# Mutating an antibody against ATP synthase subunit alpha

The target comes from the alpha subunit of the F1 portion of Staphylococcus ATP synthase. The site is a largely hydrophobic helical surface bordered by loops and charged residues.

Target sequence: MLKQDQNKPLPVENQVLIIYALTKGYLDDIPVVDITRFEEEFNQWAKSNASELLNEIKTSGGLPSDETFETAIQDFKKSFSKTEA

Starting antibody Fv: VH: QVQLVQSGAEVKKPGASVKVSCKASGYYFLPDQIHWVRQAPGQGLEWMGTIIFSIDFANYAQKFQGRVSMTRDTSTSTVYMELSSLRYEDTAVYYCARNGGGTISDGYIRVHTPLAYWGQGTLVTVSS VL: QSVLTQPASVSGSPGQSITISCTGTSSKAVSDKRLSWYQQHPGKAPKLMIYELSKRPSGVSSRFSGSKSGNTASLTISGLQAEDEADYYCFSDADAFIYVFGGGTKLTVL

This is the structural model for those sequences.
């Protein structure tokens, strides 16, 4: 997925965020050719723009709400450039 | 074929713990969510929690927070559910279940997360 | 209190159509992406019958169909047969990585 081969040592919280986006259908409109770049850019974006979300995933006994995940993903998607079909 | 094979039935006393295993074969790739679901005698299905096999992440129903732990062993393709401080009402059949995986269509990826594959169930009886 | 509410039982005669309802506390709970239906015969593990509200997996009879109206999803079984007698559950998301089953519906074929 994402290339099946994504064995880089990303922090667990970053991986949870991208898996949420994938399993909840937020990547359904992203062409397969863009998925690796989406993941790379989103991980970088989240470090600066969703650090509270990442901390909450990392340190809390409970997860952020659907709404919190959705807000971060949609905010990043506003700036993400898809390859034109 | 995807198969989930669970450990055998257990009898436990109140206050003890139980650890049920679920071994996956015919493994699908990401996202690989495995769920634990229990069913008390004559009752409905109750979702307990989920584990993402590839990244060592689990989340639990609030009812079980503090009593349940879900872990995995990637070398044996096995997940575990441990329930502690057992009570009589924890007597149930415990199932593991796995999502359906992903497909690619027209240059897009879709992931299907229903419980497509089920283990055979493990009866846990809590009695004195 | 349940996020997903089902009737406790329904019944029908062979050859008839029946519908089992699953009412969510919100439209999200019964959305096209999230809702699935399971059949369980006594002593057996549940079997996936419908996913993503209305899709059938390979090997599931076309007599089974899924739909929704408002916050209520419906499983319809046409041409009812004796072997359809089982318990039926809906299942969906309650929150991020939190899931829930409906209370289940016992279908009796008379």
């Amino acid at each position: 997925m994402l290339k099946q081969d994504q064995n880089k040592p990303l922090p667990v919280e970053n991986q949870v965020l991208i898996i949420y986006a994938l399993t909840k259908g937020y990547l359904d409109d992203i062409p397969v050719v863009d998925i690796t770049r989406f993941e790379e850019e989103f991980n970088q974006w989240a470090k600066s723009n969703a650090s509270e979300l990442l901390n909450e995933i990392k340190t809390s006994g409970g997860l952020p709400s659907d709404e919190t995940f959705e807000t971060a993903i949609q905010d990043f998607k506003k700036s993400f450039s898809k390859t034109e079909a | 074929q995807v198969q989930l094979v669970q450990s055998g039935a257990e009898v436990k006393k109140p206050g003890a713990s139980v650890k049920v295993s679920c071994k996956a074969s015919g493994y699908y790739f990401l996202p690989d969510q495995i769920h634990w679901v229990r069913q008390a005698p004559g009752q409905g299905l109750e979702w307990m929690g989920t584990i993402i096999f590839s990244i060592d992440f689990a989340n639990y129903a609030q009812k079980f927070q503090g009593r349940v732990s879900m872990t995995r062993d990637t070398s044996t393709s096995t997940v575990y559910m441990e329930l502690s401080s057992l009570r009589y009402e924890d007597t149930a059949v415990y199932y593991c279940a796995r999502n359906g995986g992903g497909t690619i269509s027209d240059g897009y990826i879709r992931v299907h997360t229903p419980l497509a594959y089920w283990g055979q169930g493990t009866l846990v009886t809590v009695s004195s | 209190q349940s996020v997903l509410t089902q009737p406790a039982s329904v019944s029908g005669s062979p050859g008839q159509s029946i519908t089992i309802s699953c009412t969510g506390t919100s439209s999200k709970a019964v959305s096209d992406k999230r809702l699935s239906w399971y059949q369980q015969h006594p002593g057996k593990a549940p079997k996936l019958m419908i996913y993503e509200l209305s899709k059938r997996p390979s090997g599931v009879s076309s007599r089974f169909s899924g739909s929704k109206s408002g916050n209520t999803a419906s499983l319809t079984i046409s041409g009812l047969q004796a072997e359809d007698e089982a318990d039926y559950y809906c299942f969906s998301d309650a929150d991020a990585f939190i899931y829930v089953f409906g209370g289940g519906t016992k279908l009796t074929v008379l």

Antibody residues are marked HC (heavy chain) or LC (light chain) and numbered sequentially along each chain; unmarked residues belong to the target. All structures and binding effects here are computed, not measured. Each trial mutates the template, the best design so far.

## Trial 1: HC Tyr108Lys

HC Tyr108, in CDR-H3, lies against Asp29, Ile30 and Pro31 in a target loop. Replacing it with lysine is expected to hurt, so the template stands. The lysine packs against Asp29 alone, and HC Val111 loses Leu22. A broad ring probably covers this loop better than a flexible chain.

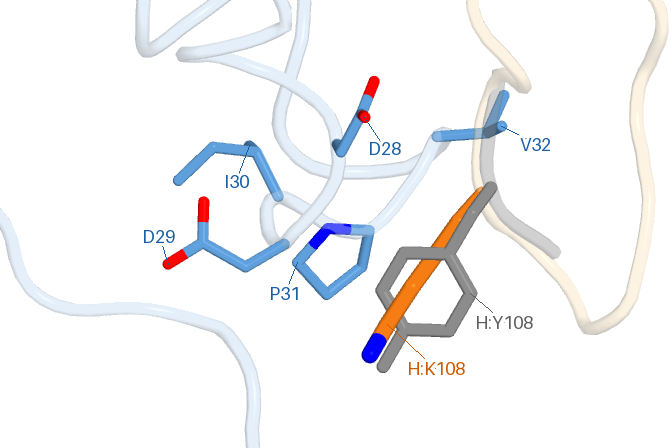
HC Tyr108Lys beside target Asp29, Ile30 and Pro31, with the old side chain gray, the new orange and target residues blue. Each close-up shows one of several predicted models, with close polar atoms joined by dashes; only those that persist from model to model count as bonds in the text.

## Trial 2: HC Ile52Val and HC Ile104Trp

HC Ile52 in CDR-H2, resting on Ile19, becomes valine, while HC Ile104 in CDR-H3, grazing Val32, becomes tryptophan. Predicted affinity hardly moves, and neither mutation is kept. Valine still reaches Ile19, and tryptophan finds no lasting partner, so little appears gained or lost.

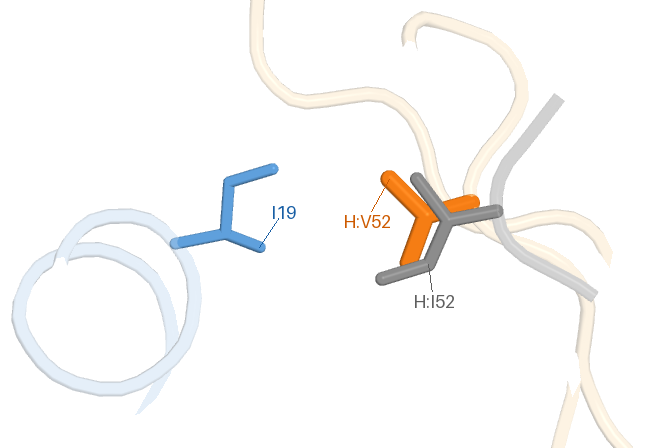
HC Ile52Val beside target Ile19.

## Trial 3: LC Asp95Gly and LC Ala96Pro

In CDR-L3, LC Asp95 hydrogen-bonds to the backbone of Asp66, close to that residue's negative charge. LC Ala96 contacts Tyr20 and Phe69, and its backbone bonds to Asp66. They become glycine and proline, respectively.

The pair is expected to enhance affinity and enters the template. Glycine only brushes Lys24 and Asp66, while proline nestles among Tyr20, Leu63, Ser65, Asp66 and Phe69. HC Pro31 gains contact with Ile19, though LC Arg34 loses its salt bridge to Asp66. Reduced repulsion and broader packing may both contribute, but their effects cannot be separated.

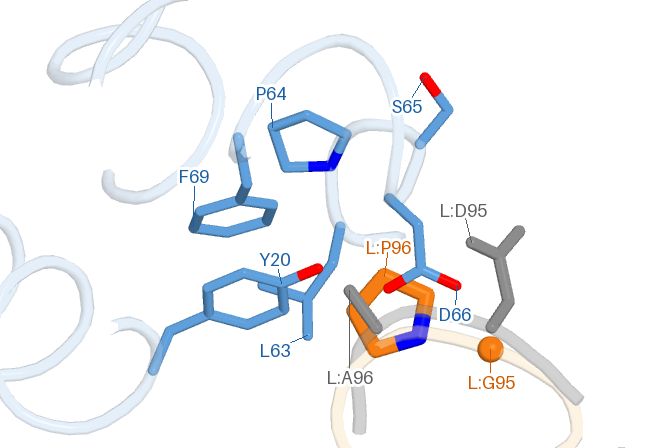
LC Asp95Gly and LC Ala96Pro with target Tyr20, Leu63, Asp66 and Phe69.

## Trial 4: HC Pro114Glu

Glutamate replaces HC Pro114, a CDR-H3 residue without stable target contact. The variant comes out ahead in the prediction and becomes the template. Glutamate has no steady partner either. Elsewhere, HC Val111 gains packing against Thr23, HC Pro31 eases off Ile19, and HC His112 loses a hydrogen bond to Asp28. These shifts do not explain the gain.

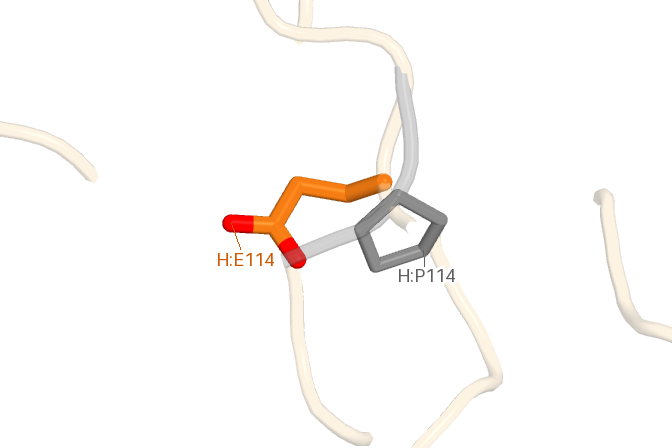
HC Pro114Glu, with no target residue near enough to draw.

## Trial 5: HC Tyr108Gly and HC Thr113Trp

Within CDR-H3, glycine replaces HC Tyr108, which covers Asp29 through Pro31, and tryptophan replaces HC Thr113, which skims Thr23. Together they are expected to reduce affinity and are discarded.

Glycine makes only glancing contacts, tryptophan makes none that persist, and the backbone hydrogen bond between HC Gly107 and Val32 disappears. New packing elsewhere against Ile19 and Leu22 does not compensate. Losing the ring is a plausible cause, as in trial 1, though tryptophan may share responsibility.

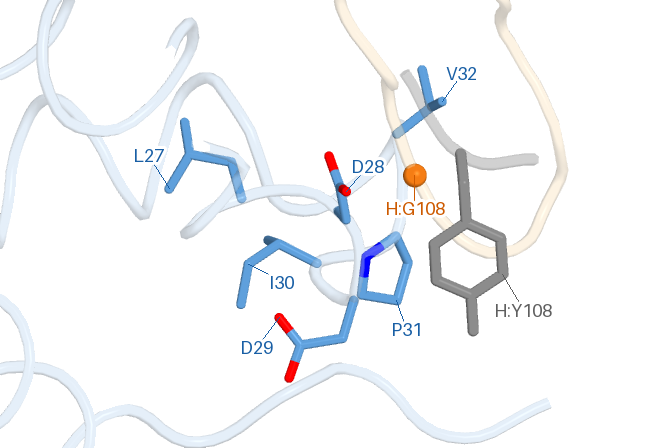
HC Tyr108Gly along target residues Leu27 through Val32.

## Trial 6: LC Lys33Arg

LC Lys33 in CDR-L1 forms a salt bridge with Asp28. Substituting arginine leaves the prediction about level, and the template retains lysine. Arginine makes the same bridge, suggesting that either positive group serves. Added packing by HC Pro31 and HC Thr113 brings no evident benefit.

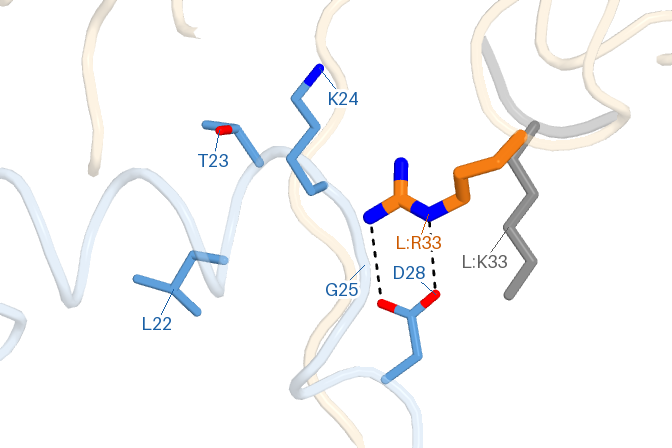
LC Lys33Arg near target Lys24 and Asp28.

## Trial 7: HC Pro31Ala

HC Pro31 in CDR-H1, in light contact with Ile19 and Thr23, becomes alanine. This is expected to make little difference and is not adopted. Alanine grazes the same residues plus Leu22, so the position seems peripheral.

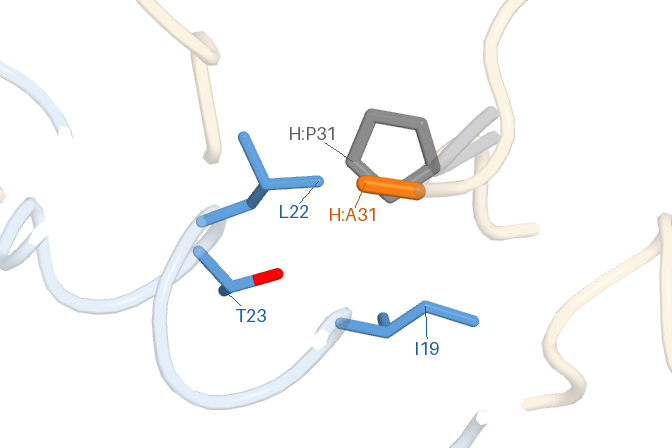
HC Pro31Ala beside target Ile19, Leu22 and Thr23.

## Trial 8: LC Gly95His

In the current template, the backbone of LC Gly95 hydrogen-bonds to Lys24. Histidine here is expected to reduce affinity sharply, so glycine stays. The bond vanishes, leaving only faint contact with Asp66. The loop may lack room for a ring.

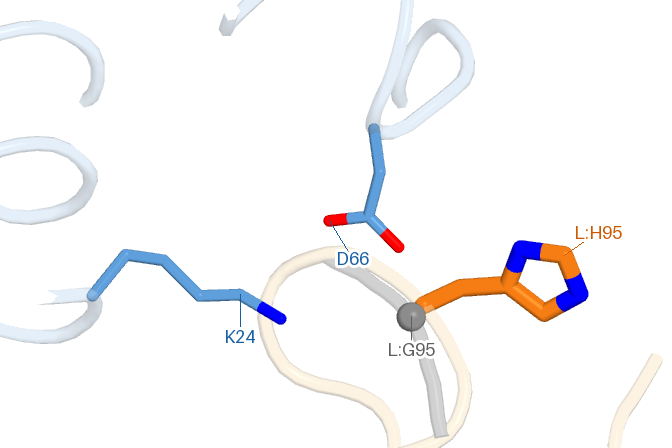
LC Gly95His with target Lys24 and Asp66.

## Trial 9: LC Gly95Thr

The same LC Gly95, bonded to Lys24, now becomes threonine. The variant comes out far behind in the prediction and is dropped. Threonine merely brushes Lys24 and Asp66, the bond is again missing, and LC Pro96 loses Leu63. Since even a modest side chain is costly, the loop may need glycine's small size or unusual backbone angles.

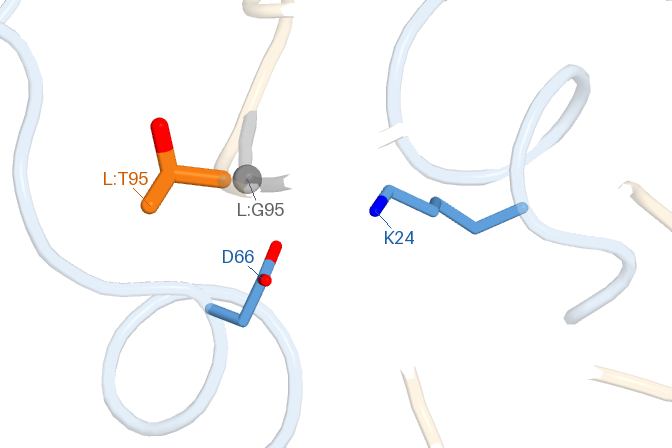
LC Gly95Thr with target Lys24 and Asp66.

## Trial 10: HC Val111Thr

HC Val111 in CDR-H3 sits against Leu22 and Thr23. Threonine, similarly shaped but polar, is expected neither to help nor to hurt, and valine remains. Threonine packs against Leu22 and hydrogen-bonds to its backbone, perhaps offsetting the lost Thr23 contact.

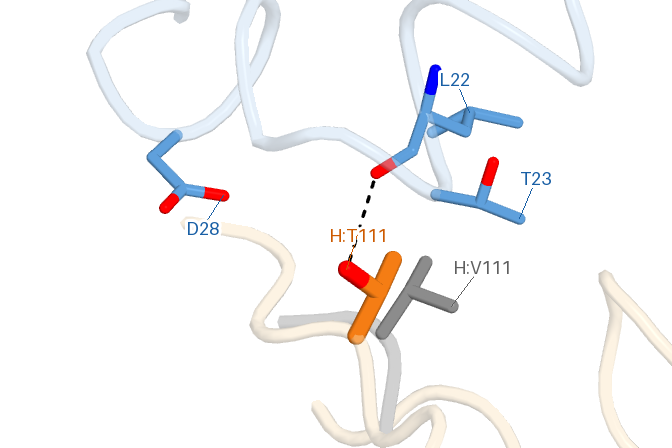
HC Val111Thr near target Leu22, Thr23 and Asp28.

## Trial 11: LC Pro96Asp

Aspartate replaces LC Pro96, which contacts Tyr20, Leu63, Ser65, Asp66 and Phe69. The mutation is expected to hurt greatly and is rejected.

Aspartate hydrogen-bonds with Asp66 but brings like charges together and retains packing only with Ser65. LC Gly95 loses its Lys24 bond and LC Phe97 loses Ile19, although HC Ile104 reaches Met1. New hydrogen bonds probably cannot repay the cost of putting an acid in a largely nonpolar niche beside another acid.

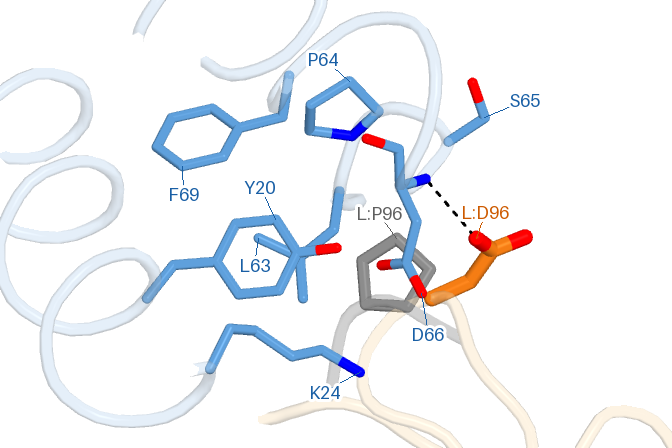
LC Pro96Asp among target Tyr20, Leu63, Ser65, Asp66 and Phe69.

## Trial 12: LC Phe97Leu

LC Phe97 in CDR-L3 spans Val16, Ile19, Tyr20 and Leu63. With leucine in its place, the design falls far behind in the prediction, and the template is unchanged. Only the Leu63 contact survives. Hydrophobicity alone seems insufficient without the ring's reach and flat face.

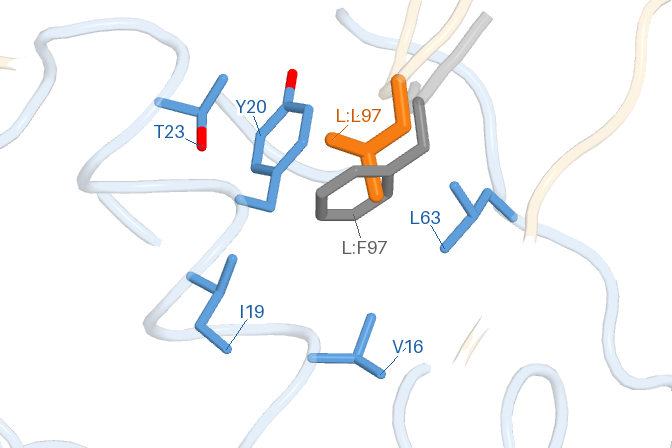
LC Phe97Leu facing target Val16, Ile19, Tyr20 and Leu63.

## Trial 13: HC Asn59Glu

HC Asn59 in CDR-H2, just touching Leu63, becomes glutamate. This is expected to reduce affinity and is not kept. Glutamate packs more fully against Leu63, and HC Pro31 regains Ile19, so contacts alone do not explain the loss. Partly shielding a charge from water may be the cost.

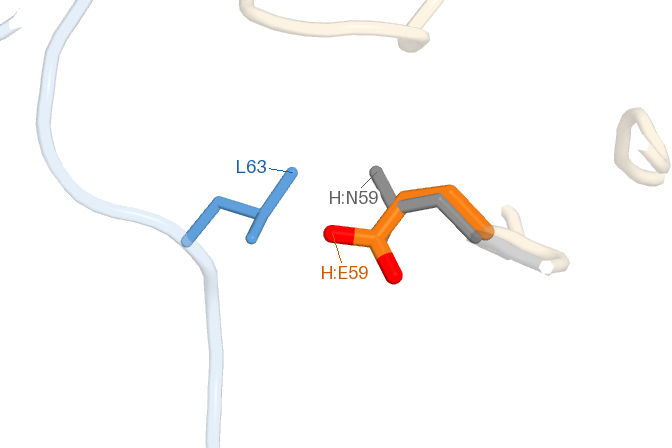
HC Asn59Glu beside target Leu63.

## Trial 14: HC Phe57Val and LC Lys33Asn

Valine replaces HC Phe57, which lies on Val16 and Leu63 from CDR-H2, and asparagine replaces LC Lys33, a partner of Asp28. The pair comes out behind in the prediction and is set aside. Valine holds only Val16, the salt bridge is gone, and LC Arg34 loses both its hydrogen bond to the Lys24 backbone and its closeness to that positive charge. Either mutation could account for the decline.

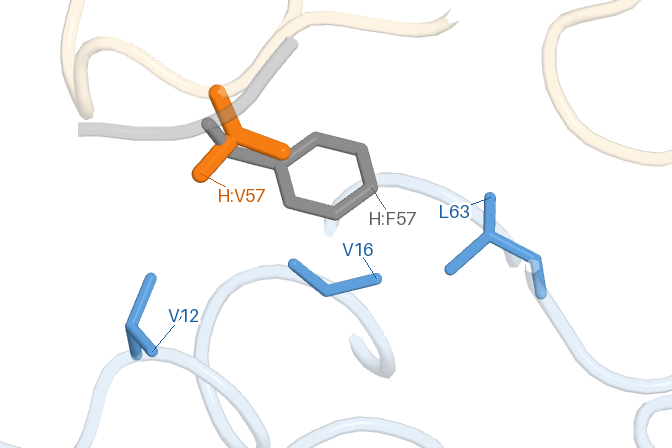
HC Phe57Val near target Val12, Val16 and Leu63.

## Trial 15: HC Val111Trp

HC Val111, against Leu22 and Thr23, is enlarged to tryptophan. Expected affinity is essentially unchanged, so valine stays. Tryptophan touches the same two residues, suggesting a position with room to spare.

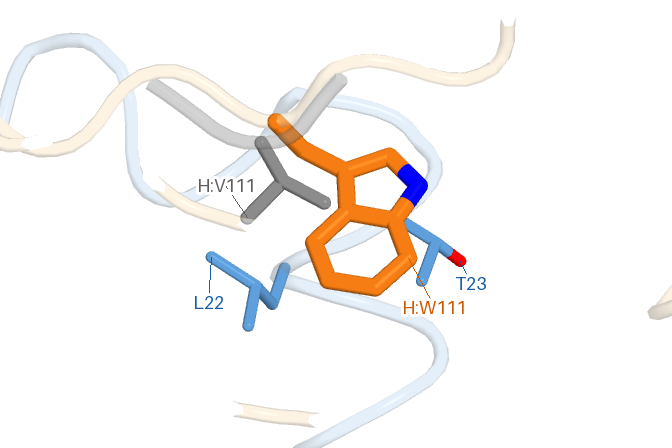
HC Val111Trp beside target Leu22 and Thr23.

## What this target wants from a binder

The best design carries LC Asp95Gly, LC Ala96Pro and HC Pro114Glu. It comes out far ahead of the start in the prediction, with a confidently modelled interface.

Final sequence: VH: QVQLVQSGAEVKKPGASVKVSCKASGYYFLPDQIHWVRQAPGQGLEWMGTIIFSIDFANYAQKFQGRVSMTRDTSTSTVYMELSSLRYEDTAVYYCARNGGGTISDGYIRVHTELAYWGQGTLVTVSS VL: QSVLTQPASVSGSPGQSITISCTGTSSKAVSDKRLSWYQQHPGKAPKLMIYELSKRPSGVSSRFSGSKSGNTASLTISGLQAEDEADYYCFSDAGPFIYVFGGGTKLTVL

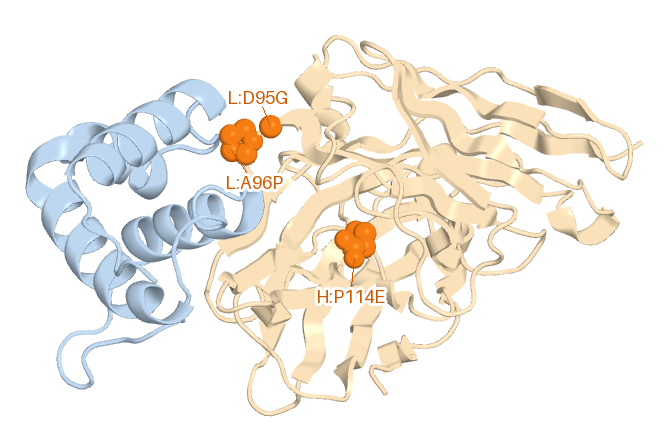
The final complex, with the target pale blue, the antibody pale orange and mutated side chains as orange spheres.

The predictions favor broad nonpolar coverage of Val16, Ile19, Tyr20, Leu63 and Phe69. CDR-L3 is the most sensitive region tested, preferring glycine at LC 95, proline at LC 96 and an aromatic ring at LC 97. HC Phe57 adds packing, though its contribution is never isolated.

Along the loop from Asp28 to Pro31, they favor tyrosine at HC 108 and accept lysine or arginine at LC 33. HC 31 and HC 111 tolerate the replacements tried, while glutamate at HC 114 is favored for no evident reason.

The predictions argue against adding a side chain at LC 95, removing the interface's aromatic rings, and placing acids against Leu63 or beside Asp66.